# Substitutions in a minibinder against a Silurus SCAN box protein

The target was a SCAN box domain-containing protein from Silurus, and the sequence used may represent just one domain. Its site was mostly helical, with aromatic and aliphatic side chains alongside arginines and glutamates.

Target sequence: MEPTYLVMFYKQNLPLFSVTQREKRRRTLLALTRAEAEEQRIISDLHHQMFLSLNLSDAGDPFTFAKLLQNASEGWLLPREFESWLLPQKCEARRFIEPIIMELFLARLPEQTAGWTRHHQPATLIEAAHLASKHLTCHNVSFLI

Starting minibinder, 63 residues: SDEEFDEVLEELLDLVDEQGDSEEGNVLLALAKKPVIEHASGNTEEAIELLEAIIKVAKEAQQ

Modelled complex:
């Protein structure tokens, strides 16, 4: 199945949107990606597996966690189909990827540390890692457990 | 859960529909492939996490 069929199908049906058309788009999205999901299961990818399983405790500290998460995400979230079939959309996709990595980083922190980090509105992943590290250091792990 | 995934996916589709026929809407739909694949592979909680991250970023980009 060509990687572009999902985007092309959605574009073809967007002008006719309704609750019924949304349900049809949803079923088509699931059908198209089911074949890709089976292919993904067969093709094991180190970046994909790291992305799924990466957490703060295994990484040892927020800077290492952020770096590993970014490396894994660049290998998996920015797929080759963005480079080959969404060329007009390539700049827009990159604009979304970095903030998505930030949100995943925050989602995998202890809740209190994530809340504190978000409050300081970090502009970059490295800034967020710095804030998370500061909070964890000031409120040692035993307070957070 | 499957029901929670469906609800979060519906929220993303609502955002795509609000974008109309736009580059941002097309990017969001293309990004949605990853969490749908994860859900189909049995990684539903990771799929929901990723969908929620995409939605949050998309809402912030509209400001």
């Amino acid at each position: 199945m060509e990687p572009t069929y999902l985007v092309m199908f959605y574009k073809q049906n967007l002008p006719l949107f309704s609750v019924t058309q949304r349900e049809k788009r949803r079923r088509t999205l699931l059908a198209l990606t089911r074949a890709e999901a089976e292919e993904q299961r067969i093709i094991s990818d180190l970046h994909h597996q790291m992305f799924l399983s990466l957490n703060l405790s295994d990484a040892g500290d927020p800077f290492t966690f952020a770096k590993l998460l970014q490396n894994a995400s660049e290998g998996w979230l920015l797929p080759r189909e963005f480079e080959s079939w969404l060329l007009p959309q390539k700049c827009e996709a990159r604009r979304f990827i970095e903030p998505i990595i930030m949100e995943l980083f925050l989602a995998r922190l202890p809740e209190q540390t994530a809340g504190w980090t978000r409050h300081h509105q970090p502009a970059t992943l490295i800034e967020a890692a710095h804030l998370a590290s500061k909070h964890l250091t000031c409120h040692n792990v035993s307070f957070l457990i | 859960s499957d029901e929670e995934f469906d609800e979060v996916l519906e929220e993303l589709l609502d955002l795509v529909d609000e974008q109309g026929d736009s580059e941002e809407g097309n990017v969001l739909l293309a990004l949605a492939k990853k969490p749908v694949i994860e859900h189909a592979s049995g990684n539903t909680e990771e799929a929901i996490e990723l969908l929620e991250a995409i939605i949050k970023v998309a809402k912030e980009a509209q400001q």

Every structure, and every gain, loss or lack of change described here, was computed rather than measured. Each step began from the best design so far. Residues belong to the binder unless marked as the target's.

## 1. Leu50Phe/Val57Leu

Leu50Phe/Val57Leu ranked worse than the starting design and was dropped. In helix 3, Leu50 had rested against target Trp76, Leu77 and Leu104, and Val57 against target Pro99 and Ile100. The variant could not be placed reliably. Crowding was plausible, since both side chains grew, but neither could be singled out.

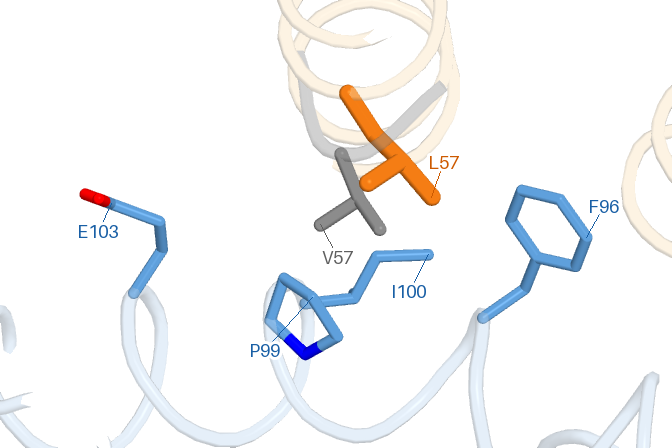
Val57Leu with target Phe96, Pro99, Ile100 and Glu103, showing the old side chain in gray, the new in orange and target residues in blue. Dashes in these pictures mark polar contacts in a single prediction; the text counts only contacts that most of the models share.

## 2. Asn43Phe

Asn43Phe was predicted to bind far better and became the best design so far. This loop asparagine had only grazed target Leu52, whereas phenylalanine packed against it, probably burying more nonpolar surface. Elsewhere, Leu31 reached target Ile97, Glu38 gained a hydrogen bond to target Trp76, and Leu50 exchanged target Trp76 for target Phe51.

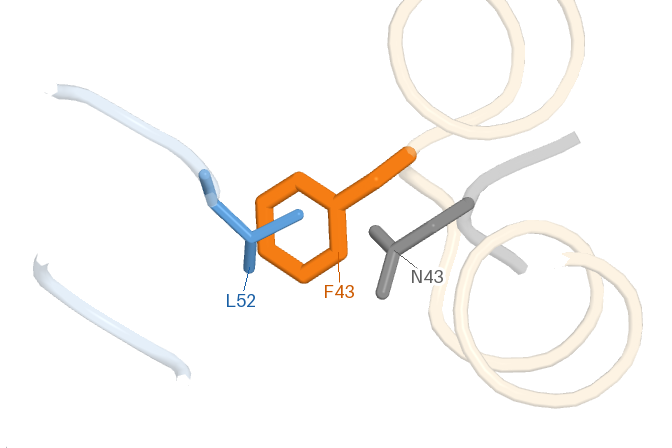
Asn43Phe beside target Leu52.

## 3. Glu38Asp

With Glu38Asp, the modelled interaction became far weaker, so glutamate stayed. From helix 2, Glu38 had contacted target His48 and Leu52 and hydrogen-bonded to target Trp76. No dependable binding geometry emerged. Aspartate keeps the charge but is one methylene shorter, which may have mattered in this particular sequence.

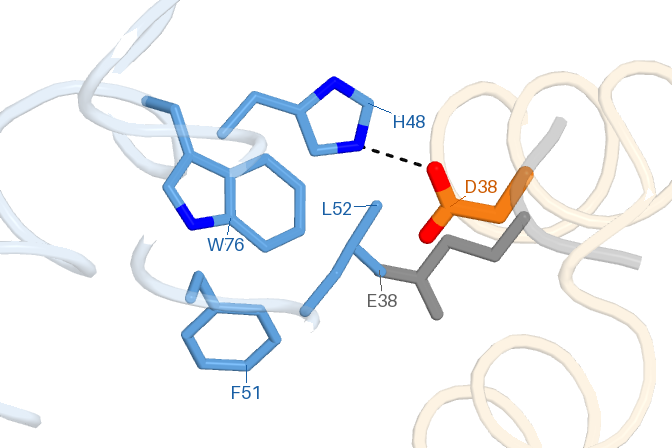
Glu38Asp with target His48, Phe51, Leu52 and Trp76.

## 4. Lys33Tyr

Lys33Tyr ranked far worse and was discarded. Lys33, in helix 2, had no consistent partner in the best design so far, while tyrosine met target Leu29. Although some packing appeared elsewhere, Glu38 lost its hydrogen bond to target Trp76, Leu31 left target Phe96 and Leu50 left target Phe51. Accommodating the ring may have cost more than it offered.

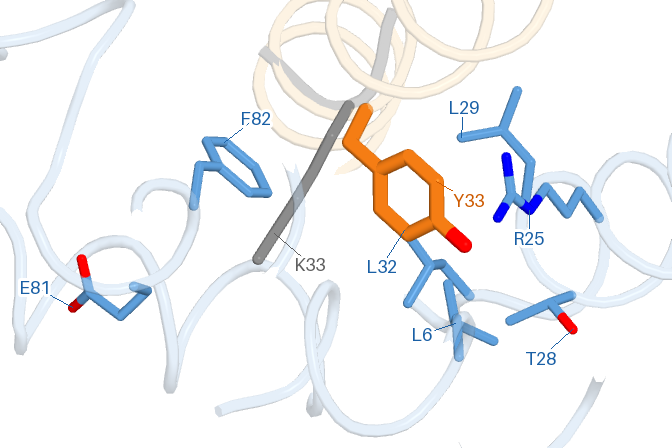
Lys33Tyr with target residues including Leu29, Glu81 and Phe82.

## 5. Ala53Thr/Lys56Arg

Ala53Thr/Lys56Arg was predicted to destabilize the complex greatly and was not kept. Along helix 3, Ala53 had touched target Leu104, and Lys56 had lain against target Glu103, near the like charge of target Arg118. The variant's placement was uncertain. Branched threonine might have fitted poorly in alanine's space, though it was not tested alone.

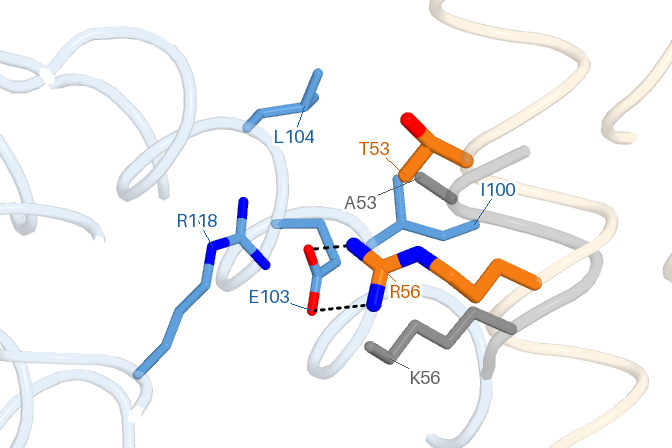
Ala53Thr/Lys56Arg with target Ile100, Glu103, Leu104 and Arg118.

## 6. Asp17Glu/Lys34Trp

Asp17Glu/Lys34Trp was predicted to bind more weakly and was set aside. In helix 1, Glu17 replaced marginal contacts with salt bridges to target Arg22 and Arg26. In helix 2, Trp34 still touched target Trp76 but lacked lysine's hydrogen bond to that residue's backbone and its contact with target Leu77. The binder shifted, Glu38 lost its hydrogen bond, and Leu50 left target Phe51 and Leu77. These losses apparently outweighed the new charge pairs.

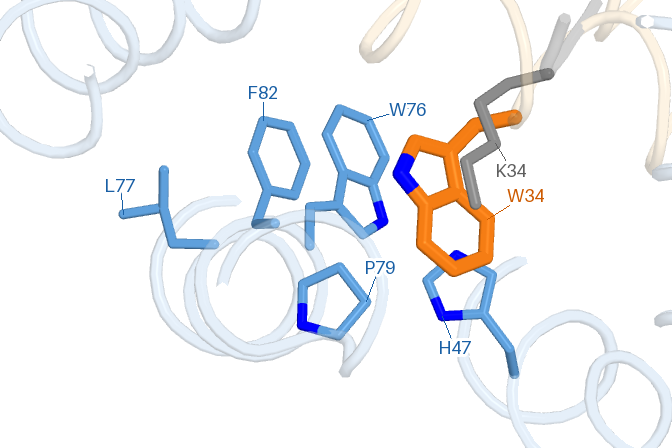
Lys34Trp with target His47, Trp76, Leu77, Pro79 and Phe82.

## 7. Val27Glu/Phe43Trp

Val27Glu/Phe43Trp ranked far worse and went no further. Val27, in helix 2, had nestled against target Glu92, Ala93 and Phe96, and Phe43 against target Leu52. With no trustworthy model of the new complex, repulsion from target Glu92 and excess bulk in the loop both remained possible causes.

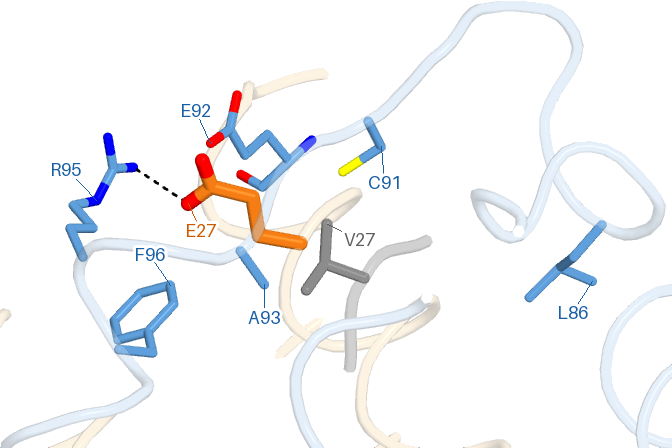
Val27Glu with target residues including Glu92, Ala93 and Phe96.

## 8. Asn26Ile/Glu49Tyr

The modelled interaction weakened sharply with Asn26Ile/Glu49Tyr, and the pair was dropped. Position 26 in helix 2 went from having no regular partner to brushing target Leu86. In helix 3, Glu49 had contacted target Leu104, Ala107 and Arg108, forming a salt bridge with the arginine; tyrosine retained only target Ala107. Losing that bridge may have contributed, although contacts also changed elsewhere.

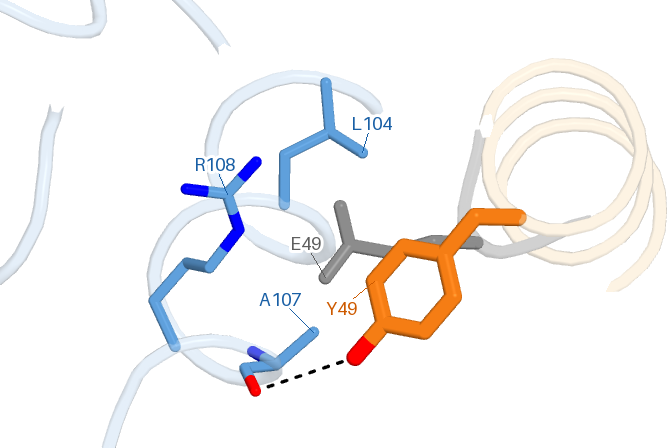
Glu49Tyr with target Leu104, Ala107 and Arg108.

## 9. Leu50Met

Leu50Met was predicted to bind far worse, so leucine stayed. Leu50 had packed against target Phe51 and Leu77, and the variant found no convincing placement. Both side chains are hydrophobic, suggesting that leucine's particular shape mattered.

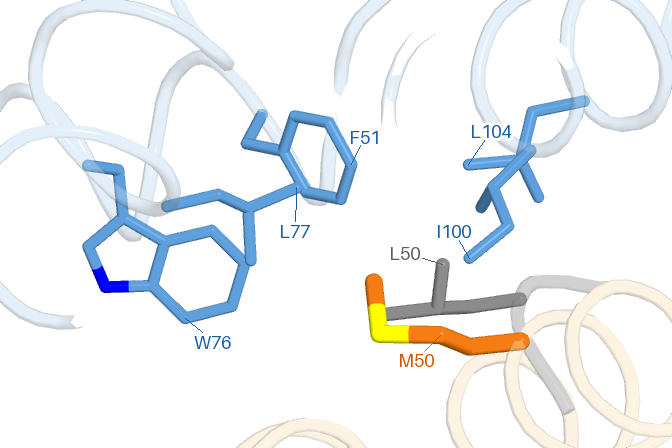
Leu50Met with target Phe51, Trp76, Leu77, Ile100 and Leu104.

## 10. Asp6Asn/Lys56Arg

Asp6Asn/Lys56Arg ranked far worse and was rejected. Asp6, in helix 1, had lacked a persistent contact, while Lys56 had touched target Glu103. The new arrangement was unresolved, and the old contacts did not explain so large a decline.

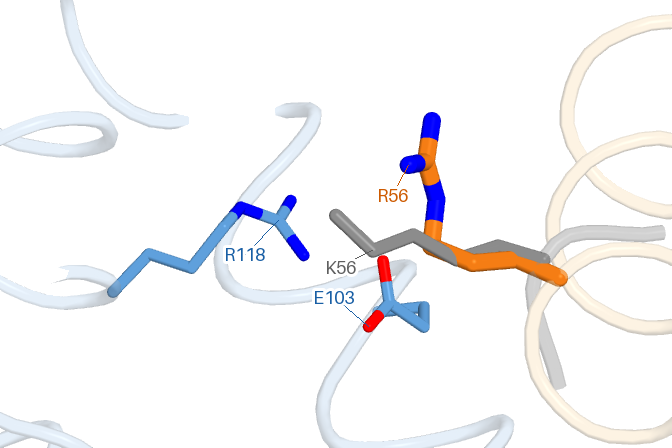
Lys56Arg with target Glu103 and Arg118.

## 11. Ile37Asn/Ala53Phe

A large destabilization was predicted for Ile37Asn/Ala53Phe, which was not retained. Ile37, in helix 2, had lightly touched target Glu36 and Trp76, and Ala53 had sat against target Leu104. No reliable complex emerged. Either added polarity at position 37 or a bulky ring at 53 could have been responsible.

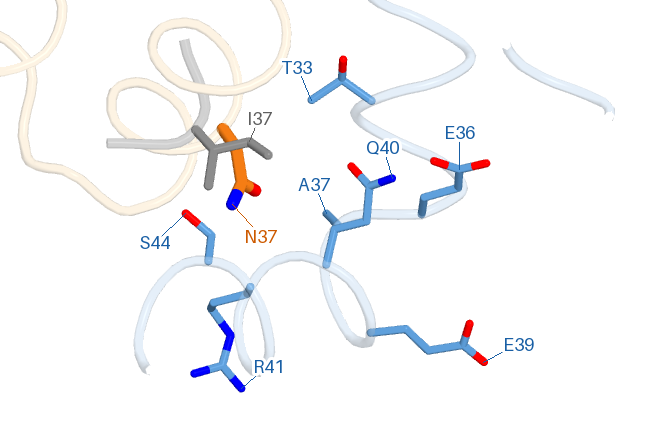
Ile37Asn with target residues including Thr33, Glu36 and Ala37.

## 12. Asp17Tyr/Leu50Val

Asp17Tyr/Leu50Val was predicted to bind much more weakly and was discarded. Asp17 had skimmed target Leu16, Gln21 and Arg25, whereas Leu50 had engaged target Phe51 and Leu77. The variant's orientation was uncertain. Valine may have been too short for that patch, but tyrosine's effect could not be separated.

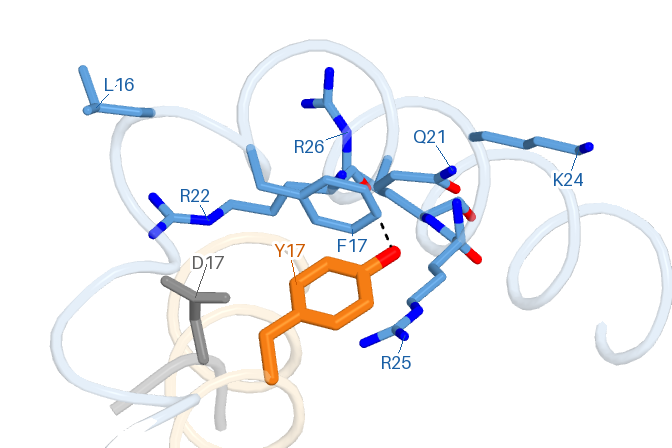
Asp17Tyr with target residues including Leu16, Gln21 and Arg25.

## 13. Glu38Met

Glu38Met ranked worse, leaving the best design so far unchanged. Methionine lay against target Phe51, Leu52 and Trp76 but gave up glutamate's contact with target His48 and hydrogen bond to target Trp76. Leu31 also left target Ile97. Nonpolar packing and gains elsewhere seemingly could not replace a hydrogen-bonding carboxylate.

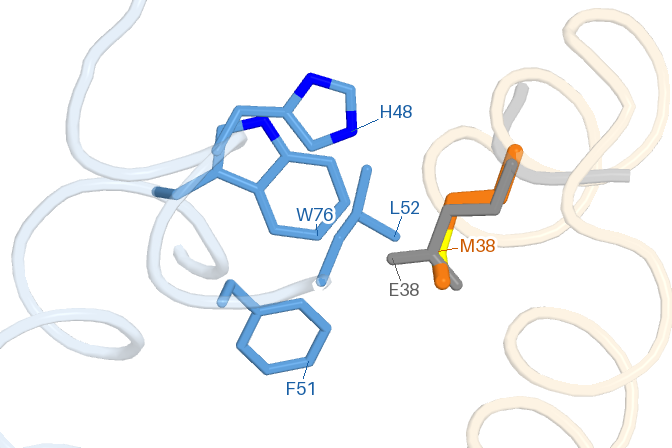
Glu38Met with target His48, Phe51, Leu52 and Trp76.

## 14. Ser41Gln

Ser41Gln strengthened the modelled interaction and was carried forward with Phe43. In helix 2, serine had made glancing contact with target Ile43, and the longer glutamine just reached target His48. Leu31 lost its packing against target Phe96. These changes did not readily explain the gain.

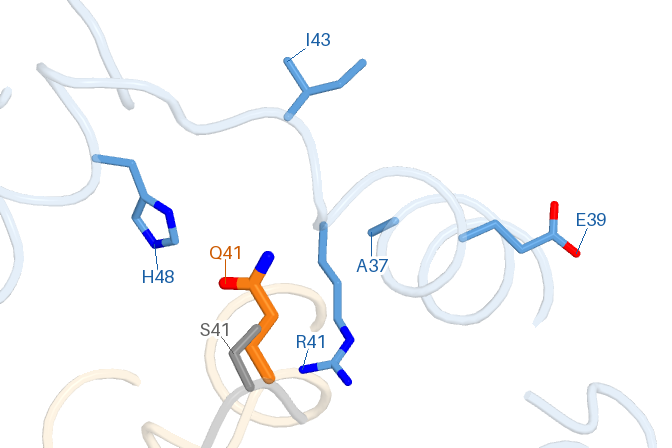
Ser41Gln with target Ala37, Glu39, Arg41, Ile43 and His48.

## 15. Glu10Tyr/Lys56Asn

Glu10Tyr/Lys56Asn was predicted to bind worse and was dropped. Glu10, in helix 1, had no lasting partner; tyrosine contacted target Arg22 and Arg26 and hydrogen-bonded to target Glu23. Asn56 added a hydrogen bond to target Glu103 and removed a positive charge near target Arg118. These local changes looked favorable, but the binder shifted, and the cause of the decline remained unclear.

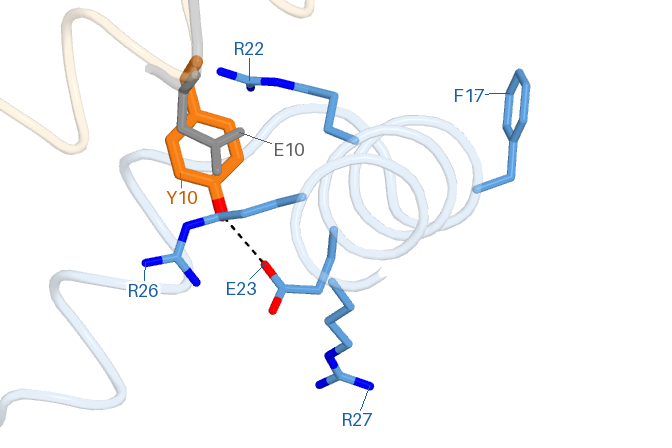
Glu10Tyr with target Phe17, Arg22, Glu23, Arg26 and Arg27.

## 16. Lys34Arg/Glu38Arg

Lys34Arg/Glu38Arg ranked far worse and was not kept. Both original residues had hydrogen-bonded to target Trp76, with Lys34 reaching its backbone. The variant could not be positioned with confidence. Bulkier groups and the charge reversal at position 38 may have disrupted this polar arrangement.

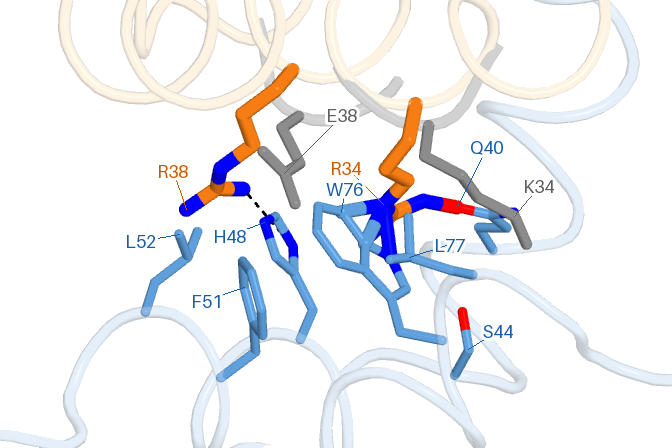
Lys34Arg/Glu38Arg with target residues including His48, Leu52, Trp76 and Leu77.

## 17. Val27Ile/Lys56Arg

Val27Ile/Lys56Arg left predicted binding about the same and was not adopted. Ile27 kept valine's contacts with target Glu92, Ala93 and Phe96. Arg56 formed a salt bridge with target Glu103 but remained near target Arg118. Its tolerance here suggested that Ala53Thr and Asp6Asn had contributed to the declines in steps 5 and 10, although the surrounding sequence differed.

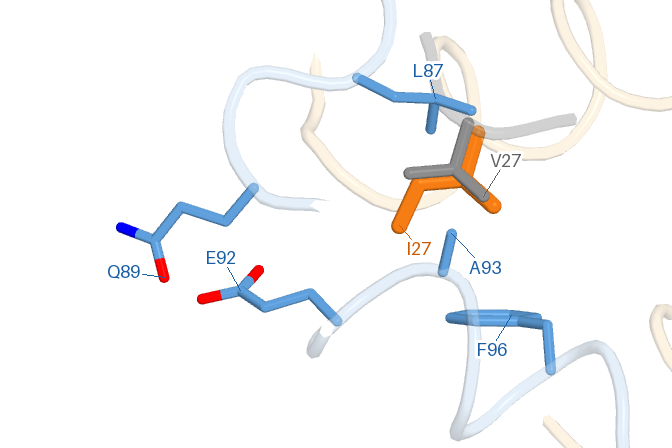
Val27Ile with target Leu87, Gln89, Glu92, Ala93 and Phe96.

## 18. Leu28Phe/Glu38Asp

Leu28Phe/Glu38Asp was predicted to bind more tightly, and both substitutions were kept. In helix 2, Phe28 preserved leucine's contact with target Phe96, now pairing aromatic rings. Asp38 stayed against target Leu52 and hydrogen-bonded to target His48 instead of target Trp76. Asp14 and Asp17 gained salt bridges to target Arg27, and Ile37 reached target Ile42. Since Glu38Asp alone had fared badly in step 3, its effect probably depended on Phe28, Gln41 or both.

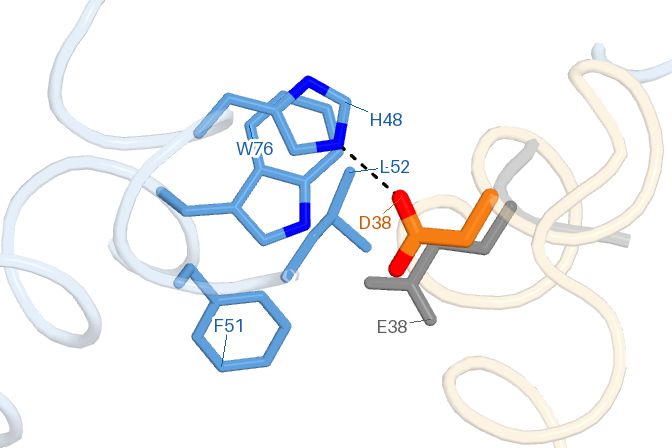
Glu38Asp among target His48, Phe51, Leu52 and Trp76.

## The final design

Overall best sequence: SDEEFDEVLEELLDLVDEQGDSEEGNVFLALAKKPVIDHAQGFTEEAIELLEAIIKVAKEAQQ

This design carried Leu28Phe/Glu38Asp/Ser41Gln/Asn43Phe. It ranked far better than the start, and its interface was predicted with confidence.

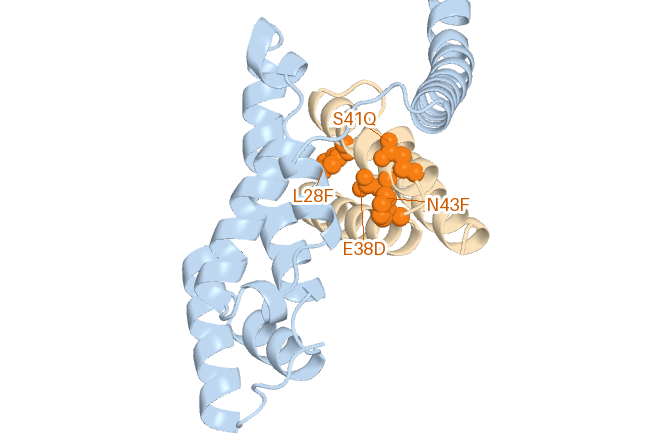
The final complex, with the target in pale blue, the binder in pale orange and the side chains changed from the start as orange spheres.

## What the predictions favored

The predictions favored closely fitted hydrophobic side chains: Phe43 against target Leu52, the largest gain from a single substitution, and Leu50 against target Phe51, Leu77 and Leu104. Phe28, Ala53 and Val57 extended this packing over target Phe96, Pro99, Ile100 and Leu104. Position 27 appeared to accept valine or isoleucine.

Around that surface, the favored polar residues were Lys34 at the backbone of target Trp76, Glu49 opposite target Arg108, glutamine at 41, and a carboxylate at 38 whose tolerated length depended on context. Acidic residues in helix 1 paired with target Arg26 and Arg27.

The predictions disfavored replacing Leu50, placing tyrosine at 33 or removing the acid at 38. On the weaker evidence of paired substitutions, they also disfavored enlarging Ala53 or replacing Lys34 or Glu49. New contacts from helix 1 did not pay off in the variants where the binder shifted on the target.